Q: The target is glutathione peroxidase from Erythrobacter, with the sequence: MSDEKSNDVPPDHLSVNPRSPAFDAEVLQRGVGIRFKDRVRTDIEEYSISEGWVRVQAGKTVDRKGQPLTIKLTGPVEAWYEDLGDNPPVAKKE

The starting binder is a nanobody, numbered sequentially along its chain: QVQLVESGGGLVQAGGSLRLSCAVSGRASSVSAAGWFRQAPGKEREFVAGIRWDGGDTYVADSAKGRFTISRDNAKNSVYLQMDSLKPEDTALYYCAALSSMSSGYLGLEEYYLYWGQGTQVTVSS

Modelled complex:
Amino acid sequence: MSDEKSNDVPPDHLSVNPRSPAFDAEVLQRGVGIRFKDRVRTDIEEYSISEGWVRVQAGKTVDRKGQPLTIKLTGPVEAWYEDLGDNPPVAKKE
Amino acid sequence: QVQLVESGGGLVQAGGSLRLSCAVSGRASSVSAAGWFRQAPGKEREFVAGIRWDGGDTYVADSAKGRFTISRDNAKNSVYLQMDSLKPEDTALYYCAALSSMSSGYLGLEEYYLYWGQGTQVTVSS
């Protein structure tokens, strides 16, 4: 009986911003799918599953340092790796 | 893995045109946006143009506005850079690059691009 796939999920906290302590290029290069408030999203810059929030890019503007401006939205977050084919294990808050 | 392969570079006279292509293969669904960067000898690599995979929004650097057009063909998982009115200062190695599926981020920030091609040389003679 196979039951080991449930462990291969993205980390609890992840950011695409290379300056963030939550940045992880190897994780991001696997492809990470995100569901927020029951909708799949492709605009997530950072998330925390345990804390229940995401940051999304606020339009096309950047700050004085050239970083995209983001806003924080609260709600349920789920994440999975896109390199695992159909029906990957999903990280979510229990 | 996502792989990016550029093509279409070459030697062209000033005022001429070239069309660069970037084929995205492997897990193309892991890409949310693609862009073109270039590096001339002795200079830092700079953003040229970018396009979102969804919706097709584009950004073009000021140095290329009005002369370069970025486009995509989702059925072929490909991105194109049409370069018109070429100048000798456009001579550079042109790289295709892509952002992860997690975010379509700001298209002009090089450090956000995780996938890179090997580059295709464009040389514009006077």
């Amino acid at each position: 009986m196979s039951d080991e796939k449930s462990n291969d999920v993205p980390p609890d906290h992840l950011s695409v911003n290379p300056r963030s302590p939550a940045f992880d290029a190897e994780v991001l290069q696997r492809g990470v799918g995100i569901r927020f408030k029951d909708r799949v999203r492709t605009d997530i810059e950072e998330y925390s599953i345990s804390e229940g929030w995401v940051r999304v890019q606020a339009g096309k503007t950047v700050d004085r340092k050239g970083q995209p401006l983001t806003i924080k939205l609260t709600g349920p977050v789920e994440a999975w790796y896109e390199d695992l084919g159909d029906n990957p294990p999903v990280a979510k808050k229990e | 893995q996502v792989q990016l392969v550029e093509s279409g570079g070459g030697l062209v006279q000033a005022g001429g045109s070239l069309r660069l292509s970037c084929a995205v293969s492997g897990r193309a669904s892991s890409v949310s946006a693609a862009g073109w960067f270039r590096q001339a000898p002795g200079k830092e690599r700079e953003f040229v143009a970018g396009i979102r995979w969804d919706g097709g929004d584009t950004y073009v650097a000021d140095s290329a506005k009005g002369r370069f057009t970025i486009s995509r063909d989702n059925a072929k998982n490909s991105v194109y850079l049409q370069m018109d009115s070429l100048k000798p200062e456009d001579t550079a190695l042109y790289y295709c690059a892509a952002l992860s599926s997690m975010s379509s981020g700001y298209l002009g920030l090089e450090e956000y691009y995780l996938y890179w091609g090997q580059g295709t040389q464009v040389t514009v003679s006077s």

All structures and outcomes here are computed predictions, not binding measurements.

The first candidate is S103D+G105N, in the binder's CDR3. S103 rests against target V16, and G105 grazes target E45 and Q57. How does its predicted binding stack up against the starting design?

A: Roughly level, so neither substitution is kept. D103 only brushes target V16 and T42 to I44, and N105 grazes target Q57, so neither seems to add a useful contact.

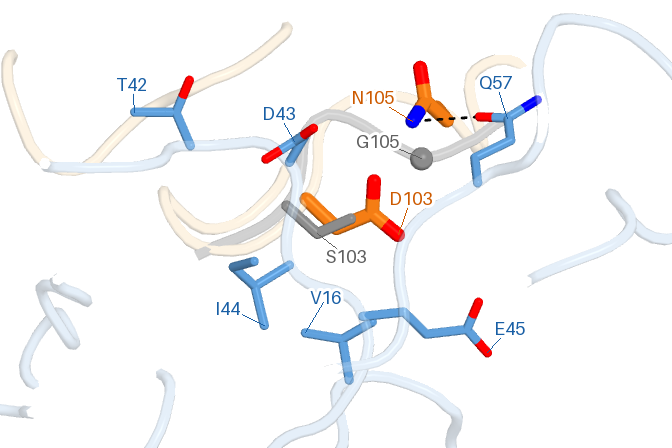
S103D+G105N near target V16, T42 to E45 and Q57, with old side chains gray, new ones orange and target residues blue. These views use one predicted model apiece and draw its polar contacts as dashes; some don't hold up in repeat predictions, and the text doesn't count them.

Q: In Y59I+L114F, CDR2's Y59 lies against target K60, and CDR3's L114 against target L28 and Q29. Is it a predicted help, a hindrance or neither?

A: A hindrance, with no reliable placement on the target. The phenyl ring may crowd the leucine's site, though Y59I could also be responsible.

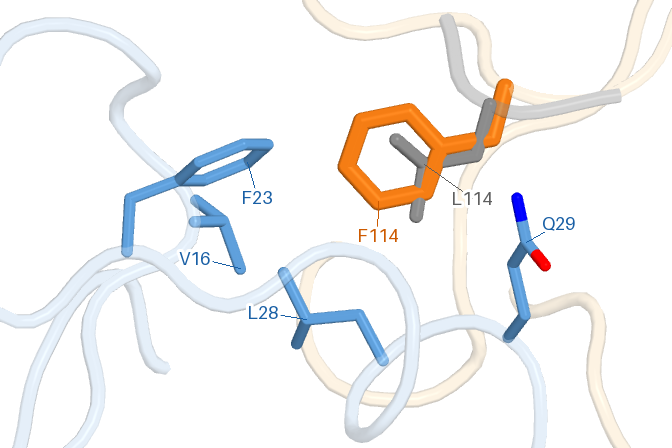
L114F beside target V16, F23, L28 and Q29.

Q: With R52N+G108D, CDR2's R52 hardly reaches target Q57, and CDR3's G108 has no lasting contact. What happens to predicted binding?

A: It probably stays level. Neither new residue holds on to the target, which may explain why, although binder S103 and Y106 pick up contacts with target Q57.

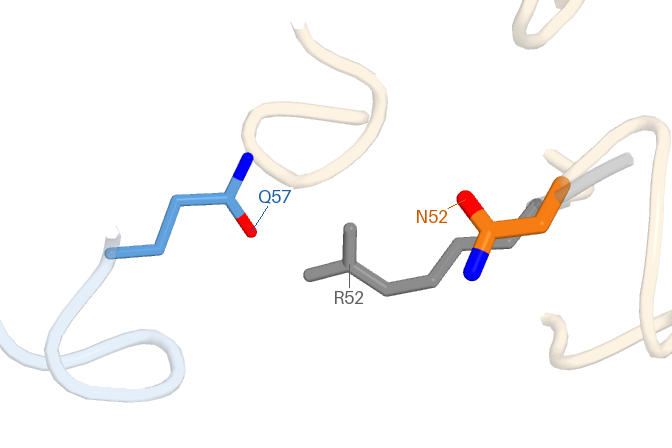
R52N near target Q57.

Q: In S30H+S103R, CDR1's S30 skims target R30, G31 and E82, while S103 touches target V16. Is it predicted to bind worse than the best design so far?

A: No, about equally. H30 settles against target R30, G31 and D83, and R103 against target T42 and D43. Binder R27 loses its hydrogen bond to the target's Q29 backbone, so gains and losses may cancel.

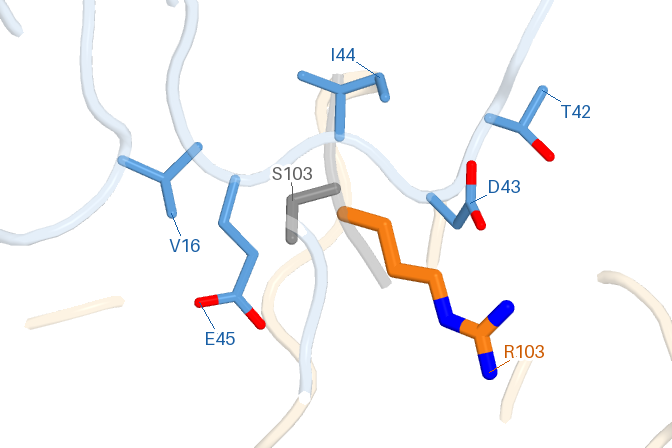
S103R beside target V16 and T42 to E45.

Q: In CDR3, E111 touches target P18 and forms a salt bridge with target R19. Y112 covers target V16 to P18 and P68, and hydrogen-bonds to target Q67. How would E111S+Y112F fare?

A: Likely worse, and its position on the target becomes uncertain. Serine removes the charge and phenylalanine the hydroxyl, so either lost polar contact could matter.

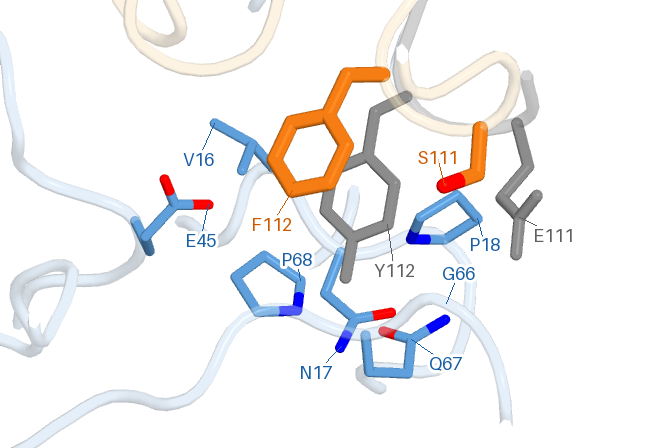
E111S+Y112F among target V16 to P18, E45 and G66 to P68.

Q: R52S+L109Q changes R52, which just reaches target Q57, and CDR3's L109, which leans on target Q67 and P68. Would it likely compromise the hold?

A: Unlikely; the predicted hold stays about the same. S52 makes no lasting contact, Q109 still touches target P68, and binder Y106 gains contact with target Q57. This edge seems to tolerate a polar side chain.

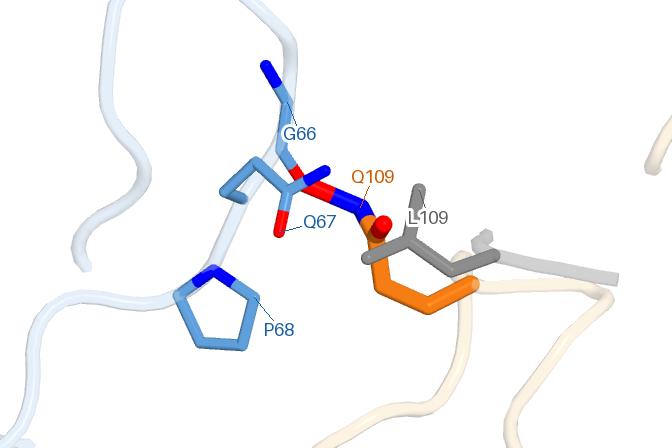
L109Q beside target G66, Q67 and P68.

Q: In Y59F+M102V, Y59 touches target K60. CDR3's M102 nestles among target L14, V16, L28, V32 and I44 to Y47, and shares a backbone hydrogen bond with target I44. How does it compare with the best design so far?

A: It is predicted to fall behind, with no dependable binding arrangement. Short, branched valine probably cannot fill this largely hydrophobic pocket, though Y59F may contribute.

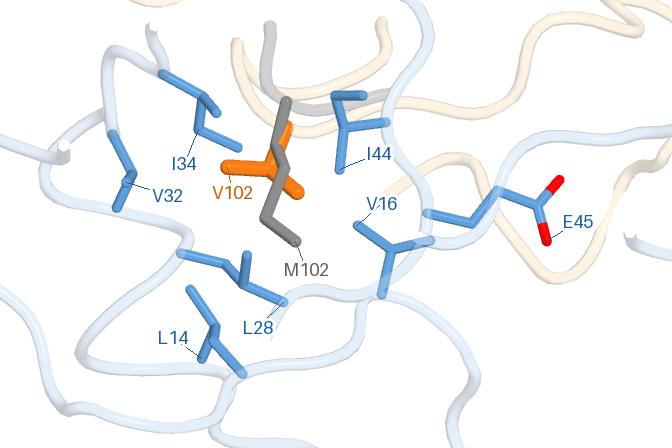
M102V among target L14, V16, L28, V32, I34, I44 and E45.

Q: S103N+G108D changes S103, against target V16, and G108, which lacks a stable contact. What is the predicted verdict?

A: A large help, making this the best design so far, and both substitutions carry forward. N103 touches target V16, D43 and I44 and hydrogen-bonds to the backbone of the latter two. Binder Y112 gains a hydrogen bond to target E45, and Y106 meets target Q57.

D108 still has no lasting contact, so asparagine is the likelier cause, although it is not tested alone. Its short amide can donate hydrogen bonds, unlike aspartate, and may fit the backbone better than long arginine.

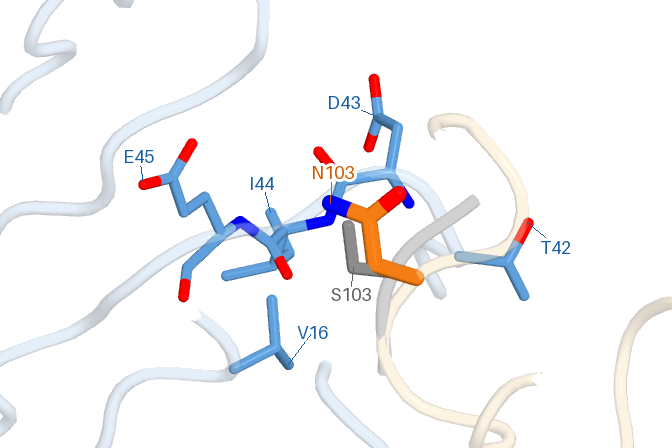
S103N beside target V16 and T42 to E45.

Q: CDR3's Y106 now touches target E45, Q57 and P68, and Y112 touches target V16, N17 and P68. Both hydrogen-bond to target E45, and Y112 also to target N17. What does Y106K+Y112I do to predicted binding?

A: It deteriorates sharply, and the binder shifts. K106 lies against target Q67 and P68, and I112 only against target P18. Binder D57 gains a salt bridge with target K60, but M102 loses its backbone bond to target I44. Removing both tyrosines probably unseats the loop.

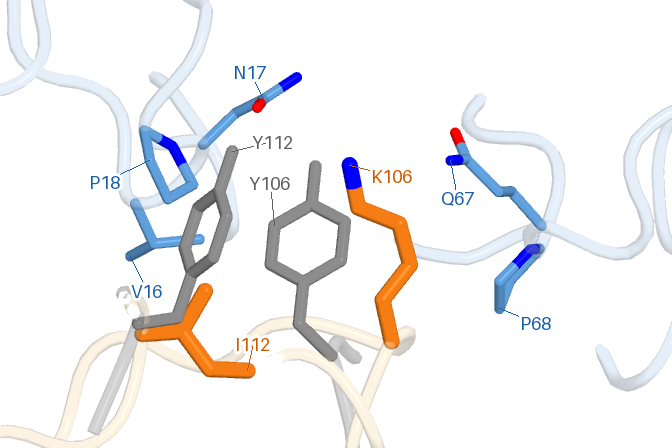
Y106K+Y112I near target V16 to P18, Q67 and P68, with the old binder overlaid on the new pose.

Q: N103K+Y112D replaces the asparagine bonded to the target's D43 and I44 backbone and the tyrosine bonded to target N17 and E45. Is predicted binding worse?

A: Yes, far worse, with no trustworthy placement. Lysine may be too long for the asparagine's bonds, while aspartate removes the ring and could repel target E45.

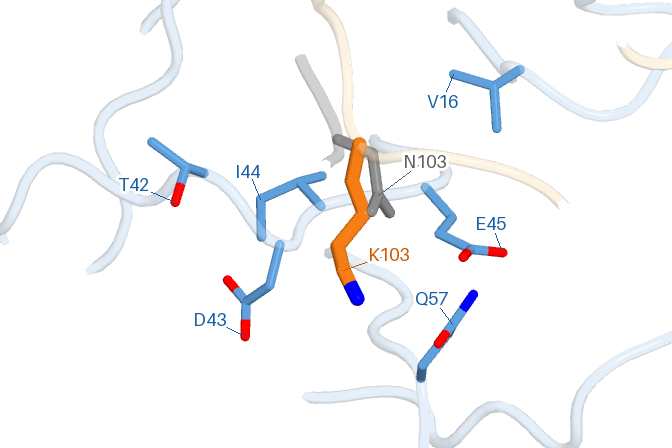
N103K near target V16, T42 to E45 and Q57.

Q: Binder S30 skims target Q29 to G31, and CDR3's S101 hydrogen-bonds to target E82 and the V32 backbone. Were the binder to carry S30N+S101F, how would it fare?

A: Likely much worse than the best design so far, and its docking is uncertain. A bulky ring without a hydroxyl may not suit the serine's polar site, but S30N could share the blame.

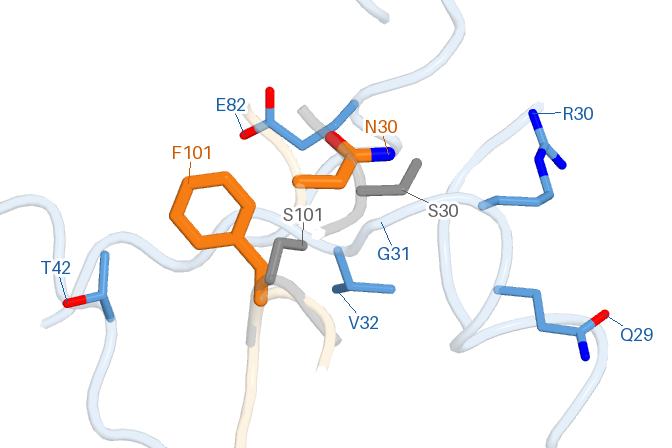
S30N+S101F near target Q29 to V32, T42 and E82.

Q: S30Q+Y106T changes that lightly engaged S30, along with Y106, which touches target E45, Q57 and P68. Would it compromise the hold?

A: Unlikely; the hold is predicted to tighten, and both substitutions join the best design so far. Binder Q30 hydrogen-bonds to the target's Q29 and R30 backbone and lies against target R30, G31, E82 and D83. T106 hydrogen-bonds to target Q57.

Binder R27 moves its backbone partner from target Q29 to D83, and binder S29 takes over from S101 in bonding to target E82. Glutamine's reach and amide may anchor CDR1, but neither substitution is tested alone.

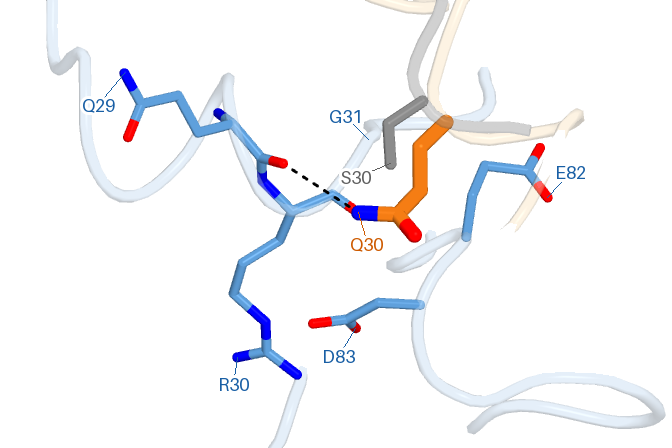
S30Q beside target Q29 to G31, E82 and D83.

Q: In S29K+M102R, CDR1's S29 hydrogen-bonds to target E82, and M102 fills the pocket lined by target L14, V16, V32, I34, I44 and Y47. How does predicted binding stack up?

A: Far behind, with the binder displaced. K29 has no lasting contact, and binder Q30 loses its bonds to the target backbone. R102 touches target I34 and T42 and bonds to the target's V32 and R41 backbone, but gives up most of the pocket. Its charge probably suits that greasy site poorly, and K29 may add to the loss.

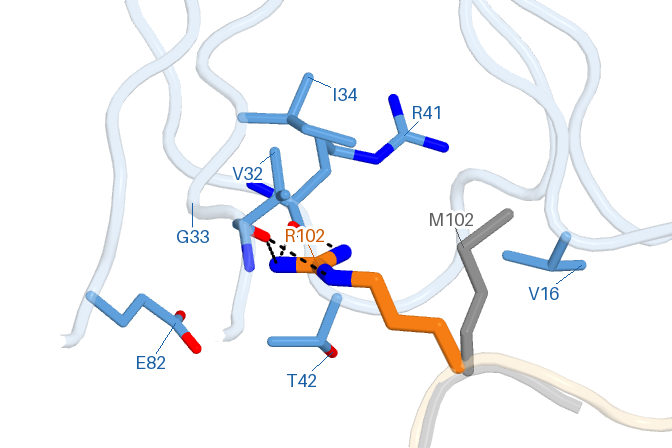
M102R near target V16, V32 to I34, R41, T42 and E82, with the old binder overlaid on the new pose.

Q: In CDR3, S104 hydrogen-bonds to the target's T42 backbone, while Y115 rests on target Q29 and bonds to its backbone. Is S104K+Y115W a help, a hindrance or neither?

A: A large predicted hindrance. K104 and W115 touch the same target residues but lose the hydrogen bonds. Binder S29 also releases target E82, and binder Q30 its bond to target Q29. The bigger side chains may disturb both loops.

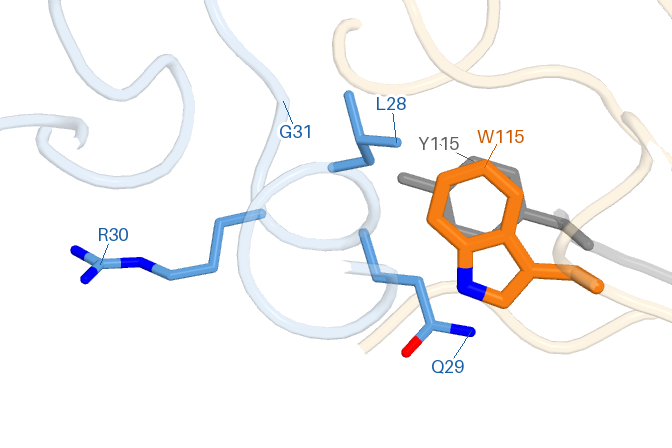
Y115W beside target L28 to G31.

Q: S29K+Y112N replaces the serine bonded to target E82 and the tyrosine spanning target V16 to P18, E45 and P68. What happens to binding?

A: It probably deteriorates greatly, with no convincing placement. Asparagine likely cannot cover the tyrosine's surface, though S29K appears in another much weaker prediction too.

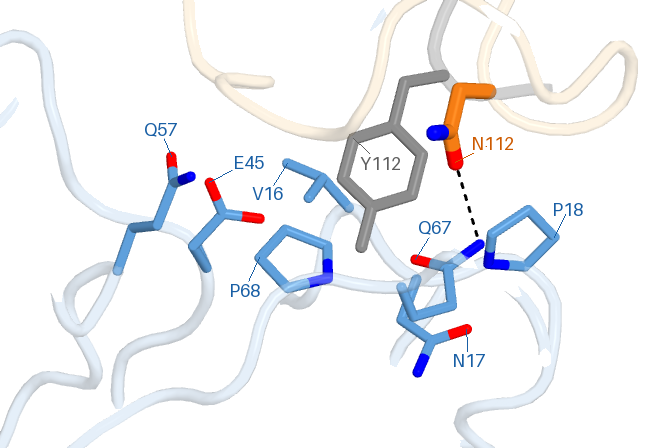
Y112N among target V16 to P18, E45, Q57, Q67 and P68.

Q: In Y59H+Y115I, Y59 now has no stable contact, and Y115 touches and hydrogen-bonds to target Q29. Is it predicted to bind worse than the best design so far?

A: No, it is about equivalent and is not kept. H59 stays out of contact. I115 still touches target Q29, but both it and binder Q30 lack their bonds to that residue. New contacts from binder S100 to the target's L28 backbone and from L114 to target A25 may compensate.

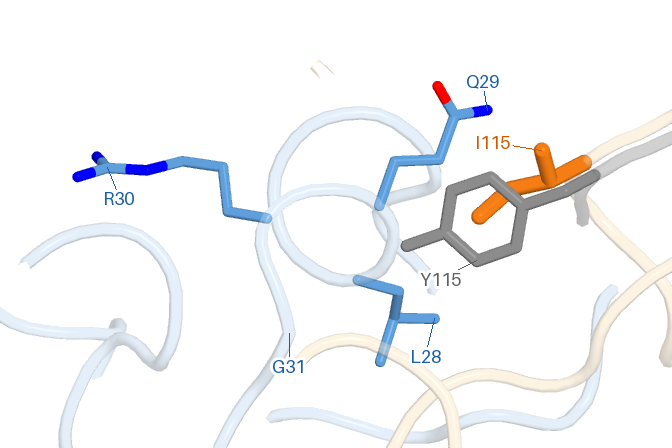
Y115I beside target L28 to G31.

Q: Which design is best overall?

A: The one carrying S30Q+S103N+Y106T+G108D, predicted to bind far better than the start, with a confidently modelled interface: QVQLVESGGGLVQAGGSLRLSCAVSGRASQVSAAGWFRQAPGKEREFVAGIRWDGGDTYVADSAKGRFTISRDNAKNSVYLQMDSLKPEDTALYYCAALSSMNSGTLDLEEYYLYWGQGTQVTVSS

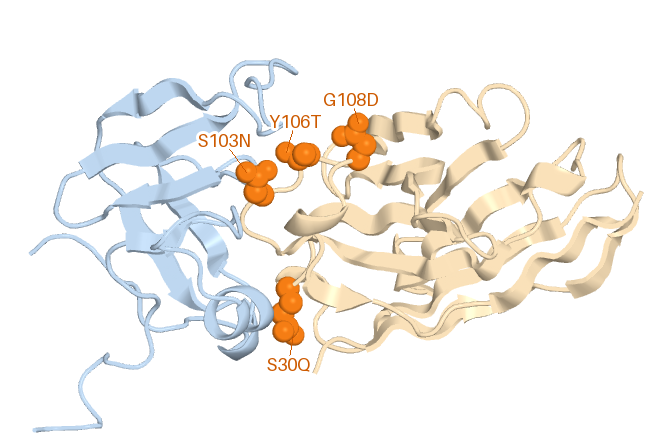
The whole final complex, with the target pale blue, the binder pale orange and side chains that differ from the start as orange spheres.

Q: What does this target want from a binder?

A: The predictions favor a long, hydrophobic side chain at binder 102, with methionine filling the pocket around target V16, V32 and I44. Beside it, they favor small polar residues, S101, N103 and S104, bonding to the target backbone. Binder Y112 offers a ring for target V16 to P18 and P68 and a hydroxyl for N17 and E45, while binder E111 pairs with target R19.

On the flanks, they favor binder S29 against target E82, binder Q30 along the target's Q29 and R30 backbone, T106 at target Q57 and L114 against target L28. Binder positions 52, 108 and 109 look more permissive.

Because substitutions come in pairs, the cautions are inferences. The predictions argue against shortening or charging binder 102, replacing Y112, adding bulk at 101 or 104, and placing lysine at 29.